# A nanobody against a Bacillaceae FeS cluster biogenesis domain-containing protein

A phenylalanine, followed by a valine and a proline, marks a hydrophobic loop on the target, an FeS cluster biogenesis domain-containing protein from Bacillaceae. The starting binder, a nanobody (VHH), was modelled against this loop and its surroundings.

Target sequence: MSVNITFTDAAKEMLTPIVAESGRQLKLKYDTNGCGCLVDGVPALWLVDEADEDDLAVETNFVPVLLERSRLIFFDETMTIDVKPGTTVFQLKSPGQMLNGHMPLVKVGSGDER

Starting nanobody: QVQLVESGGGLVQAGGSLRLSCAASGSLISAYIVGWYRQAPGKQRELVAAISSRGSTNYADSVKGRFTISRGNAKNTVYLQMNSLSVEDTAVYYCAAIPNLPSVGSVREEDYKYWGQGTQVTVSS

In silico complex, binder last:
Amino acid sequence: MSVNITFTDAAKEMLTPIVAESGRQLKLKYDTNGCGCLVDGVPALWLVDEADEDDLAVETNFVPVLLERSRLIFFDETMTIDVKPGTTVFQLKSPGQMLNGHMPLVKVGSGDER
Amino acid sequence: QVQLVESGGGLVQAGGSLRLSCAASGSLISAYIVGWYRQAPGKQRELVAAISSRGSTNYADSVKGRFTISRGNAKNTVYLQMNSLSVEDTAVYYCAAIPNLPSVGSVREEDYKYWGQGTQVTVSS
């Protein structure tokens, strides 16, 4: 399965200073810790120090994004990362649906830093 | 997608120094493994130095102690400082980039997806 991710100009503008200063990487995580979704996860946008063993890098119109190989089936083949107008909150969209309309950037101290 | 443009090449006397720059556009270079390669006339292109997104470095034996690769992420640029140059360093120098990967094993020349057009370095004796 191949995945195509596009960032809007608004999303790039917001993320550029955060990513450029640190060398940290963006990850689109399938987070199973979501409240109220006992059997389903939700997409989350993470900033991580380093890729995990299960991660692969997907090229985009911005920076490469890490996704979990074992969780690719939970994403669509074509997705857009946007910013909710007037906010600092991101949105993950696919053609015809909103995959996550309230997706804040989460800064994660990865256990793989060691 | 990232575009890379090298600069800083030129003519230098043996024993001299040059600093090459690899300026990135279209993406943030901080998200890539970056390598410097060189190709002398009639020879195969060879690795000179590489730097990971976290700053780990790798050098060809022929340049260890003389060349230093570094990042200027605020300027979206990767540098190659070349000291104690000799005629054997004469070549076209290329920067190349590939997305950072979960496996940090050796990255081969054919793995790099994005390449600059090169900058000529000529060392006179």

All structures and binding changes here were computed predictions, not measurements. Residues are numbered sequentially along each chain, without an antibody scheme, and every substitution was in the binder.

At the start, the binder's CDR1 laid Leu28 between the target's helix (Thr16, Val19, Ala20) and loop (Phe62, Val63). Binder Gln1 and Ser27 hydrogen-bonded to the target backbone at Thr60 and Phe62, respectively. CDR3 lay across target Gln25, Ala57 and Pro64, with its Tyr114 hydrogen-bonded to target Glu59.

## The CDR3 prolines

Pro99→Leu with Pro102→Arg scored level with the starting design, which remained the running best. Leu99 kept the proline's contact with target Pro64 and reached Ala57, whereas Arg102 gave up target Ala51 and Glu53 without finding a lasting partner. Elsewhere, new hydrogen bonds to target Gly23 and Gln25 may have balanced lost packing against Gln25 and Glu59.

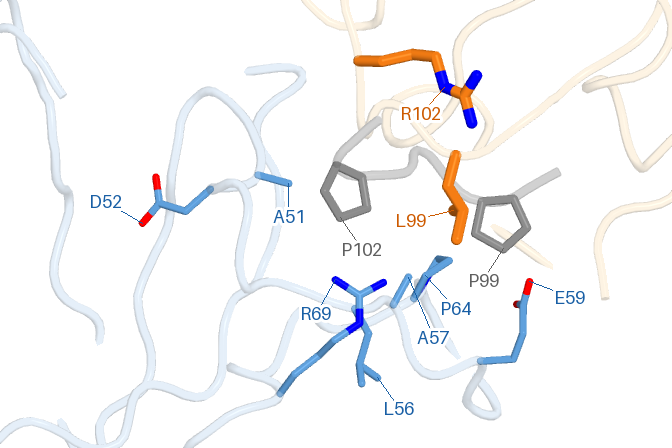
Pro99→Leu and Pro102→Arg, with old side chains in gray, new ones in orange, and target residues including Ala51, Ala57 and Pro64 in blue. In every panel, a dashed line is a polar contact in that particular model; the text goes by what most predictions agree on, which may be fewer bonds.

## CDR1 and the hydrophobic patch

Gly26→Ala left predicted affinity essentially unchanged and was not kept. Either residue only grazed target Asn61 and Phe62, so the added methyl apparently had little to cover.

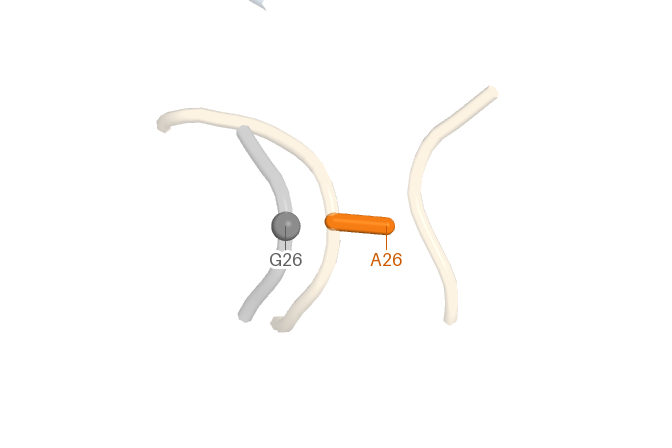
Gly26→Ala, with no target residue near enough to be drawn.

Ala31→Phe in CDR1 with Leu101→Ile in CDR3 was computed to be favorable and became the running best. Alanine had touched only target Val63, while the ring spread over Val19, Gln25, Leu26, Val63 and Pro64. Ile101 met target Ala57 as leucine had, and binder Ser30 gained a hydrogen bond to the backbone of target Ala20. Covering more of this largely nonpolar patch is a plausible cause, though the pairing leaves the credit uncertain.

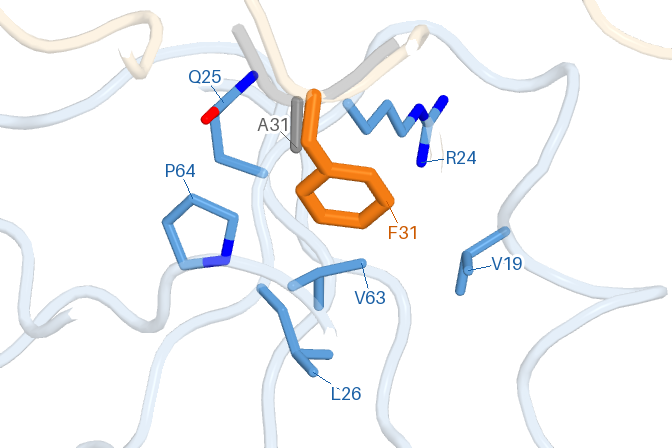
Ala31→Phe among target Val19, Gln25, Leu26, Val63 and Pro64.

Ser30→His with Ile101→Thr scored far below the running best. The variant could not be placed reliably on the target, so its contacts are unknown. Histidine may have been too bulky to reproduce serine's bond to target Ala20, and threonine brought a hydroxyl where a hydrocarbon had met target Ala57.

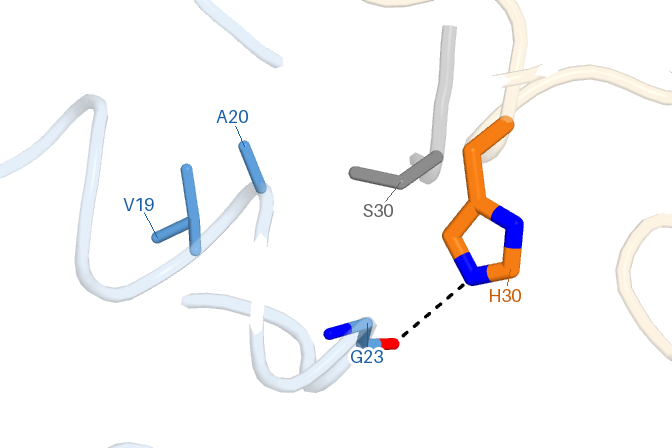
Ser30→His beside target Val19, Ala20 and Gly23.

Ser27→Gly with Phe31→Ile was predicted to weaken binding greatly, and no trustworthy complex emerged. Glycine removed the hydroxyl that had bonded to the backbone of target Phe62, while a short, branched isoleucine probably could not span the patch as the ring did.

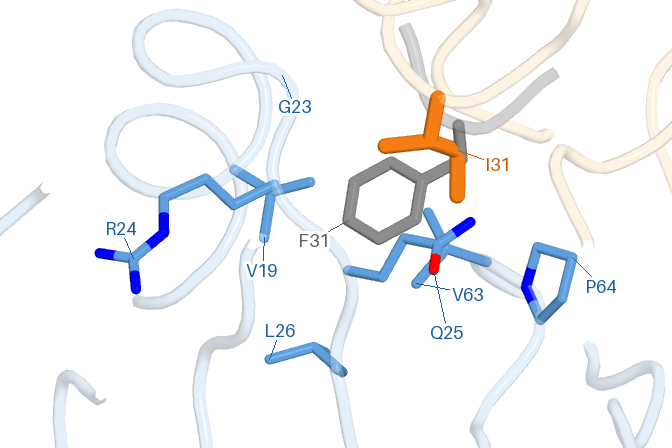
Phe31→Ile near target Val19, Gln25, Val63 and Pro64.

## Around the target's Glu59

For Lys113→Glu with Tyr114→Phe, both in CDR3, predicted affinity was lower than for the running best. Lysine had only skimmed target Glu59, but glutamate set a like charge beside it. Phe114 still rested against Glu59 but lacked tyrosine's hydrogen bond. Repulsion and the missing hydroxyl could each have contributed.

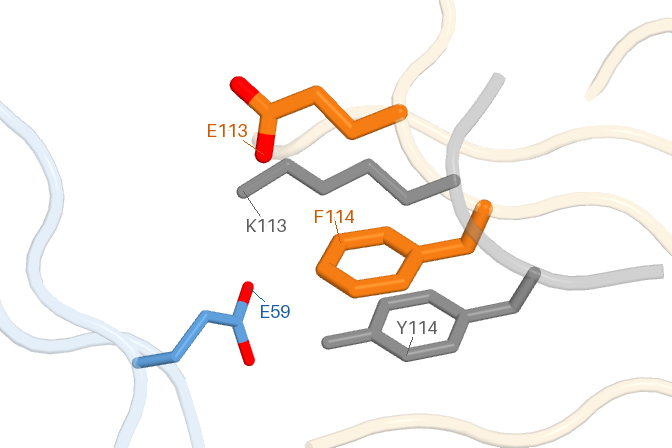
Lys113→Glu and Tyr114→Phe beside target Glu59.

## Across the CDR loops

Phe31→Ala with Ser53→Asn in CDR2 scored about the same as the running best, which kept Phe31 and Ser53. Ala31 retreated to target Val63, and Asn53 preserved serine's hydrogen bond to the backbone of target Gly23. Binder Leu28 regained target Val19, and binder Asn100 bonded to target Gln25. These adjustments may have compensated; in this setting, the ring was dispensable.

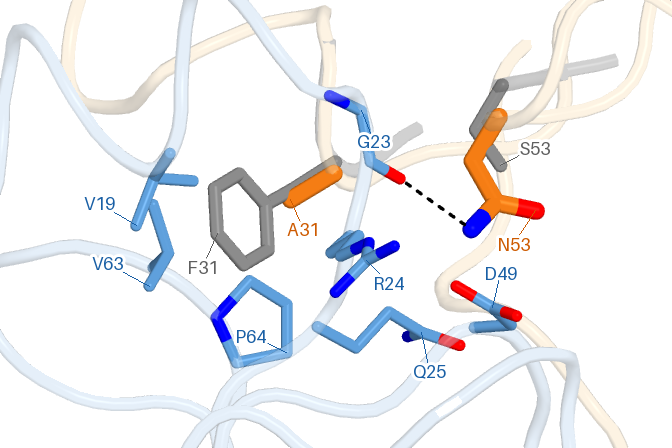
Phe31→Ala and Ser53→Asn with target Val19, Gly23, Gln25 and Val63.

Ile98→Ala was computed to be strongly unfavorable, leaving no dependable binding arrangement. Ile98 had made no consistent contact with the target, so contacts do not explain the result. Its bulk at the base of CDR3 may support the loop's shape.

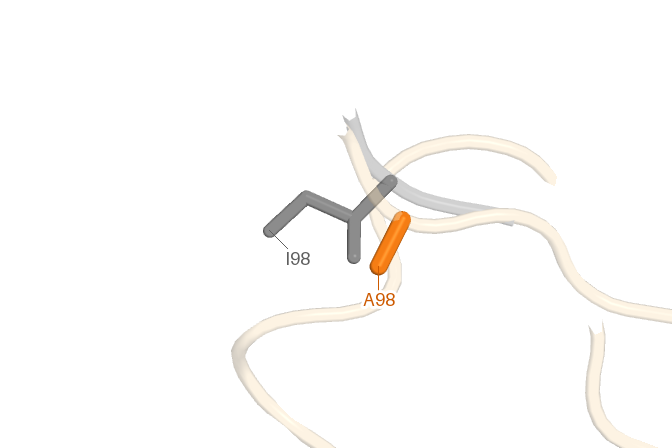
Ile98→Ala, with no target residue within drawing distance.

Leu28→Val with Ser53→Asp gave much lower predicted affinity, and the binder's placement became uncertain. Valine may have been too short to bridge the target's helix and loop as leucine did. Aspartate, normally charged and unable to donate a hydrogen bond, may have been a poor partner for the backbone of target Gly23.

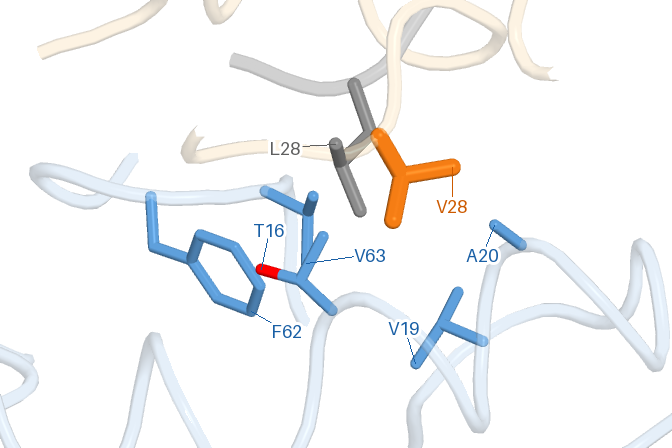
Leu28→Val among target Thr16, Val19, Ala20, Phe62 and Val63.

Tyr32→Phe in CDR1 with Tyr114→Asn in CDR3 scored far below the running best, with no reliable structure to inspect. Position 32, which had leaned on target Pro64, lost only a hydroxyl. Position 114 lost the ring and reach that had engaged target Glu59, a larger chemical change, although either substitution could be responsible.

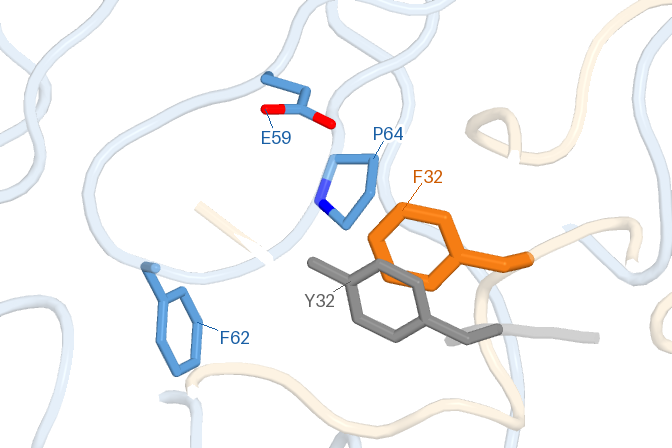
Tyr32→Phe near target Glu59, Phe62 and Pro64.

Arg54→Asn in CDR2 with Asn100→Leu in CDR3 was predicted to weaken binding sharply. No convincing complex was obtained. The variant removed the charge behind a salt bridge to target Glu50 and put a nonpolar side chain where asparagine had met target Gln25, both possible costs.

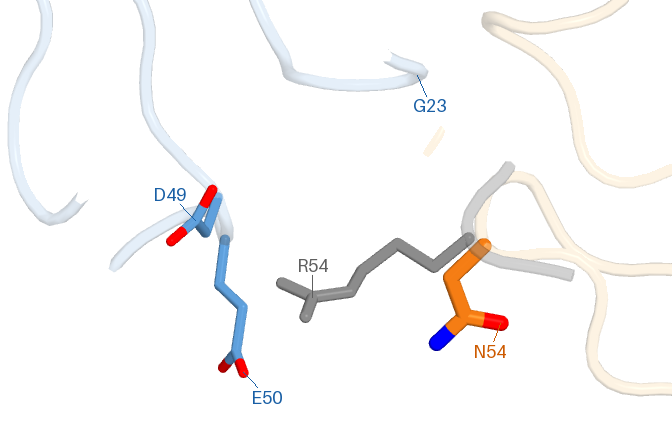
Arg54→Asn near target Gly23, Asp49 and Glu50.

Ser30→Tyr with Ser53→Tyr was computed to be highly unfavorable, and the binding geometry was unresolved. The serines had hydrogen-bonded to the target backbone at Ala20 and Gly23, close approaches that probably left little room for aromatic rings.

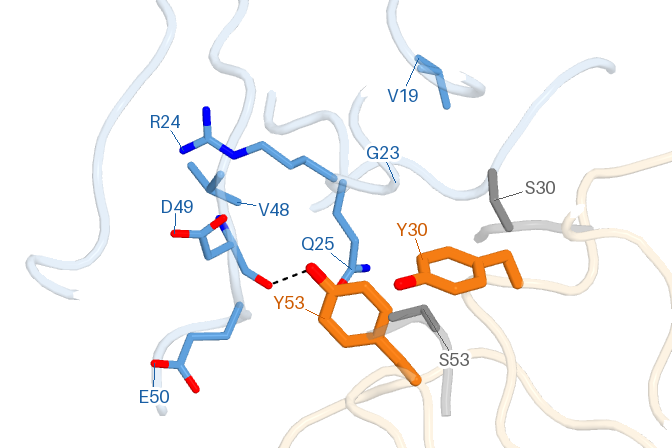
Ser30→Tyr and Ser53→Tyr with target Val19, Gly23, Arg24 and Asp49.

Phe31→Tyr with Tyr114→His scored below the running best. His114 retained both packing and hydrogen bonding with target Glu59. Tyr31 bonded to the backbone of target Val19 and Arg24 but left Leu26. Meanwhile, binder Leu28 lost target Ala20 and Phe62, and binder Ser30 lost its hydrogen bond. Satisfying the new hydroxyl may have shifted CDR1 at the expense of existing contacts.

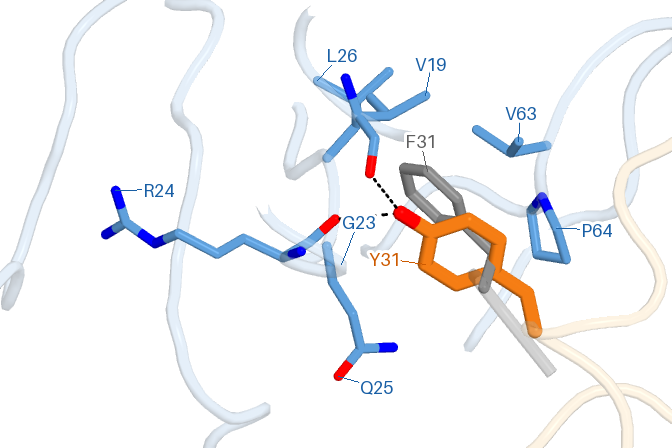
Phe31→Tyr among target Val19, Arg24, Gln25, Leu26 and Val63.

## CDR3 against the target's strands

With Asn100→Ala and Pro102→Leu, predicted affinity was much higher, and this variant became the running best. Ala100 largely withdrew from target Gln25, and Leu102 lay on target Ala57, whereas proline had touched Ala51. Binder Ile101 now also reached target Gln25 and Pro64, and binder Pro99 reached target Glu59. A smaller side chain and release from proline's constraint may together have let the loop settle closer.

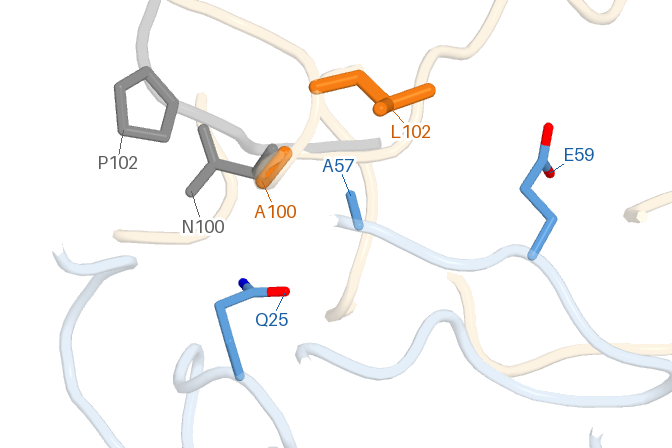
Asn100→Ala and Pro102→Leu near target Gln25, Ala57 and Glu59, with the old binder laid onto the new pose.

Ser30→Gly with Pro99→Ser scored far below the new running best. Gly30 lost the hydrogen bond to target Ala20 and merely brushed Gly23. Ser99 kept target Pro64 but lost Glu59, and a salt bridge that binder Lys113 had by then formed with Glu59 also disappeared. Both substitutions add flexibility, which may have loosened the loops.

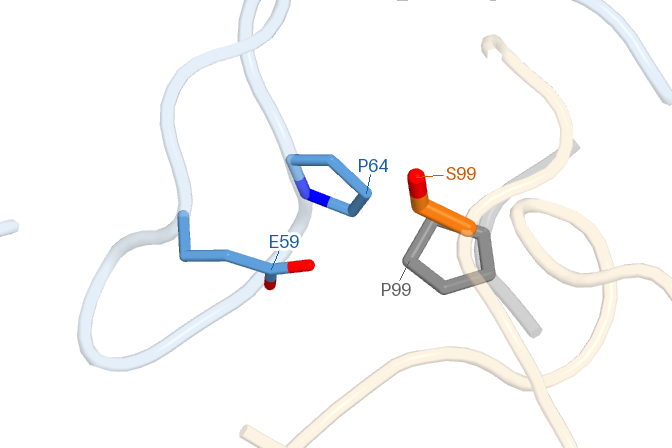
Pro99→Ser beside target Glu59 and Pro64.

Ile101→Val was predicted to strengthen binding and was carried forward. Valine kept target Gln25, Ala57 and Leu66 while giving up Pro64 and Val65. The gain belongs to this substitution alone, yet the contacts do not explain it. The shorter branched side chain may simply have fitted more easily against the strands.

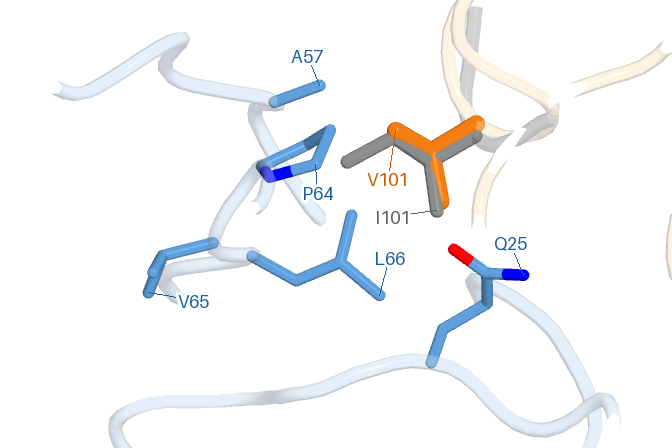
Ile101→Val among target Gln25, Ala57, Pro64, Val65 and Leu66.

## Between the target's helix and loop

Leu28→Met with Tyr114→Lys was computed to be very unfavorable relative to the running best. Methionine kept target Ala20 and Val63 and gained Val19, but lost Thr16 and Phe62. Despite its complementary charge, Lys114 scarcely reached target Glu59, suggesting that charge alone could not replace tyrosine's packing and hydrogen bond.

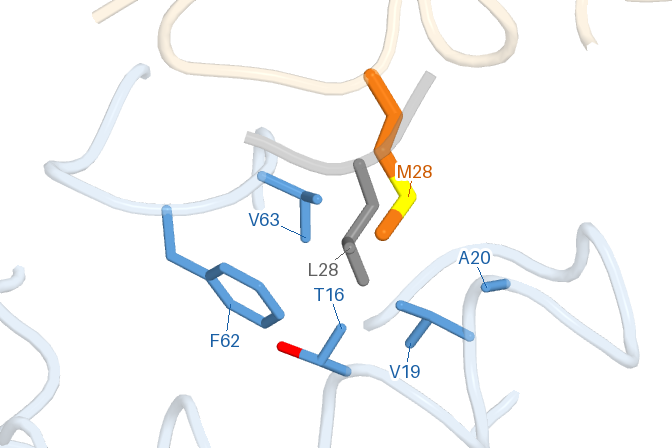
Leu28→Met among target Thr16, Val19, Ala20, Phe62 and Val63.

Gly26→Tyr with Leu28→Lys lowered predicted affinity greatly and produced no credible placement. Lysine brought a charge to leucine's mostly nonpolar seat, which is likely costly. Tyrosine may also have strained a backbone shape that glycine had allowed at the edge of the interface.

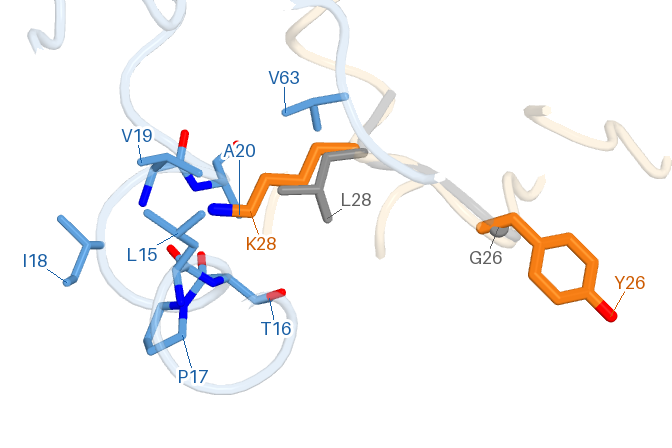
Gly26→Tyr and Leu28→Lys near target Thr16, Val19, Ala20 and Val63, with the variant laid onto the earlier design's pose.

Leu28→Ile with Phe31→Leu scored far below the running best. Ile28 kept leucine's partners and added target Val19, while Leu31 lost target Leu26 and Pro64. Binder Ser30's hydrogen bond and binder Arg54's packing against target Asp49 also went. Since both replacements were hydrophobic, side-chain shape appears to have mattered.

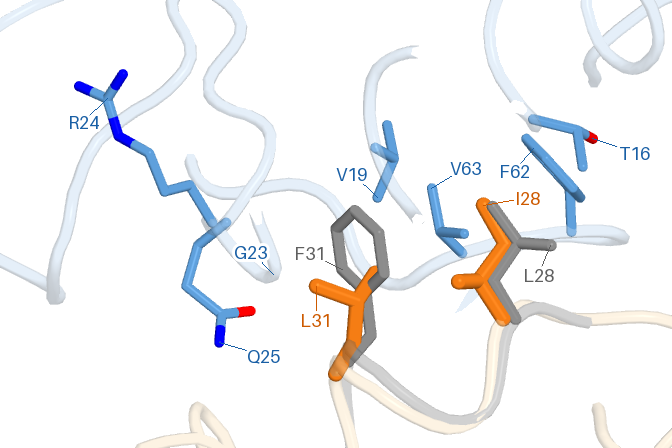
Leu28→Ile and Phe31→Leu with target Thr16, Val19, Gln25, Phe62 and Val63.

## The whole interface

The best design overall carried Ala31→Phe, Asn100→Ala, Leu101→Val (by way of isoleucine) and Pro102→Leu. It scored far above the starting nanobody, and its interface was predicted with confidence.

Final nanobody: QVQLVESGGGLVQAGGSLRLSCAASGSLISFYIVGWYRQAPGKQRELVAAISSRGSTNYADSVKGRFTISRGNAKNTVYLQMNSLSVEDTAVYYCAAIPAVLSVGSVREEDYKYWGQGTQVTVSS

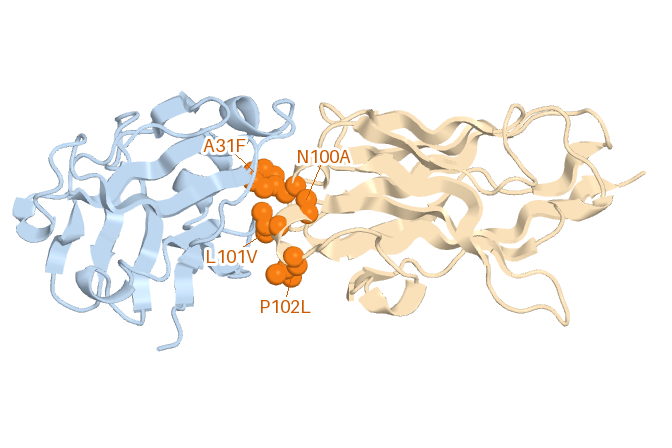
The final complex, with the target in pale blue, the binder in pale orange and side chains that differ from the start as orange spheres.

The predictions favor a binder that covers the target's hydrophobic patch with CDR1 and its neighboring strands with CDR3. In CDR1, that means leucine at 28 against target Thr16, Ala20, Phe62 and Val63, and phenylalanine at 31, although alanine there scored comparably when paired with binder Asn53. In CDR3, they favor a supporting isoleucine at 98, proline at 99, a small alanine at 100, and nonpolar valine and leucine at 101 and 102 over target Ala57.

Around this core, they favor small polar side chains at binder positions 27, 30 and 53 that hydrogen-bond to the target backbone. The acidic rim is met by binder Arg54 at target Asp49, and by binder Lys113 and Tyr114 at target Glu59.

The predictions argue against trimming binder position 98, changing the shape or charge at 28, placing bulky rings at 30 or 53, replacing the tyrosine at 114, and setting an acid beside target Glu59. Only the first of these cautions rests on an isolated substitution; the others are inferred from pairs.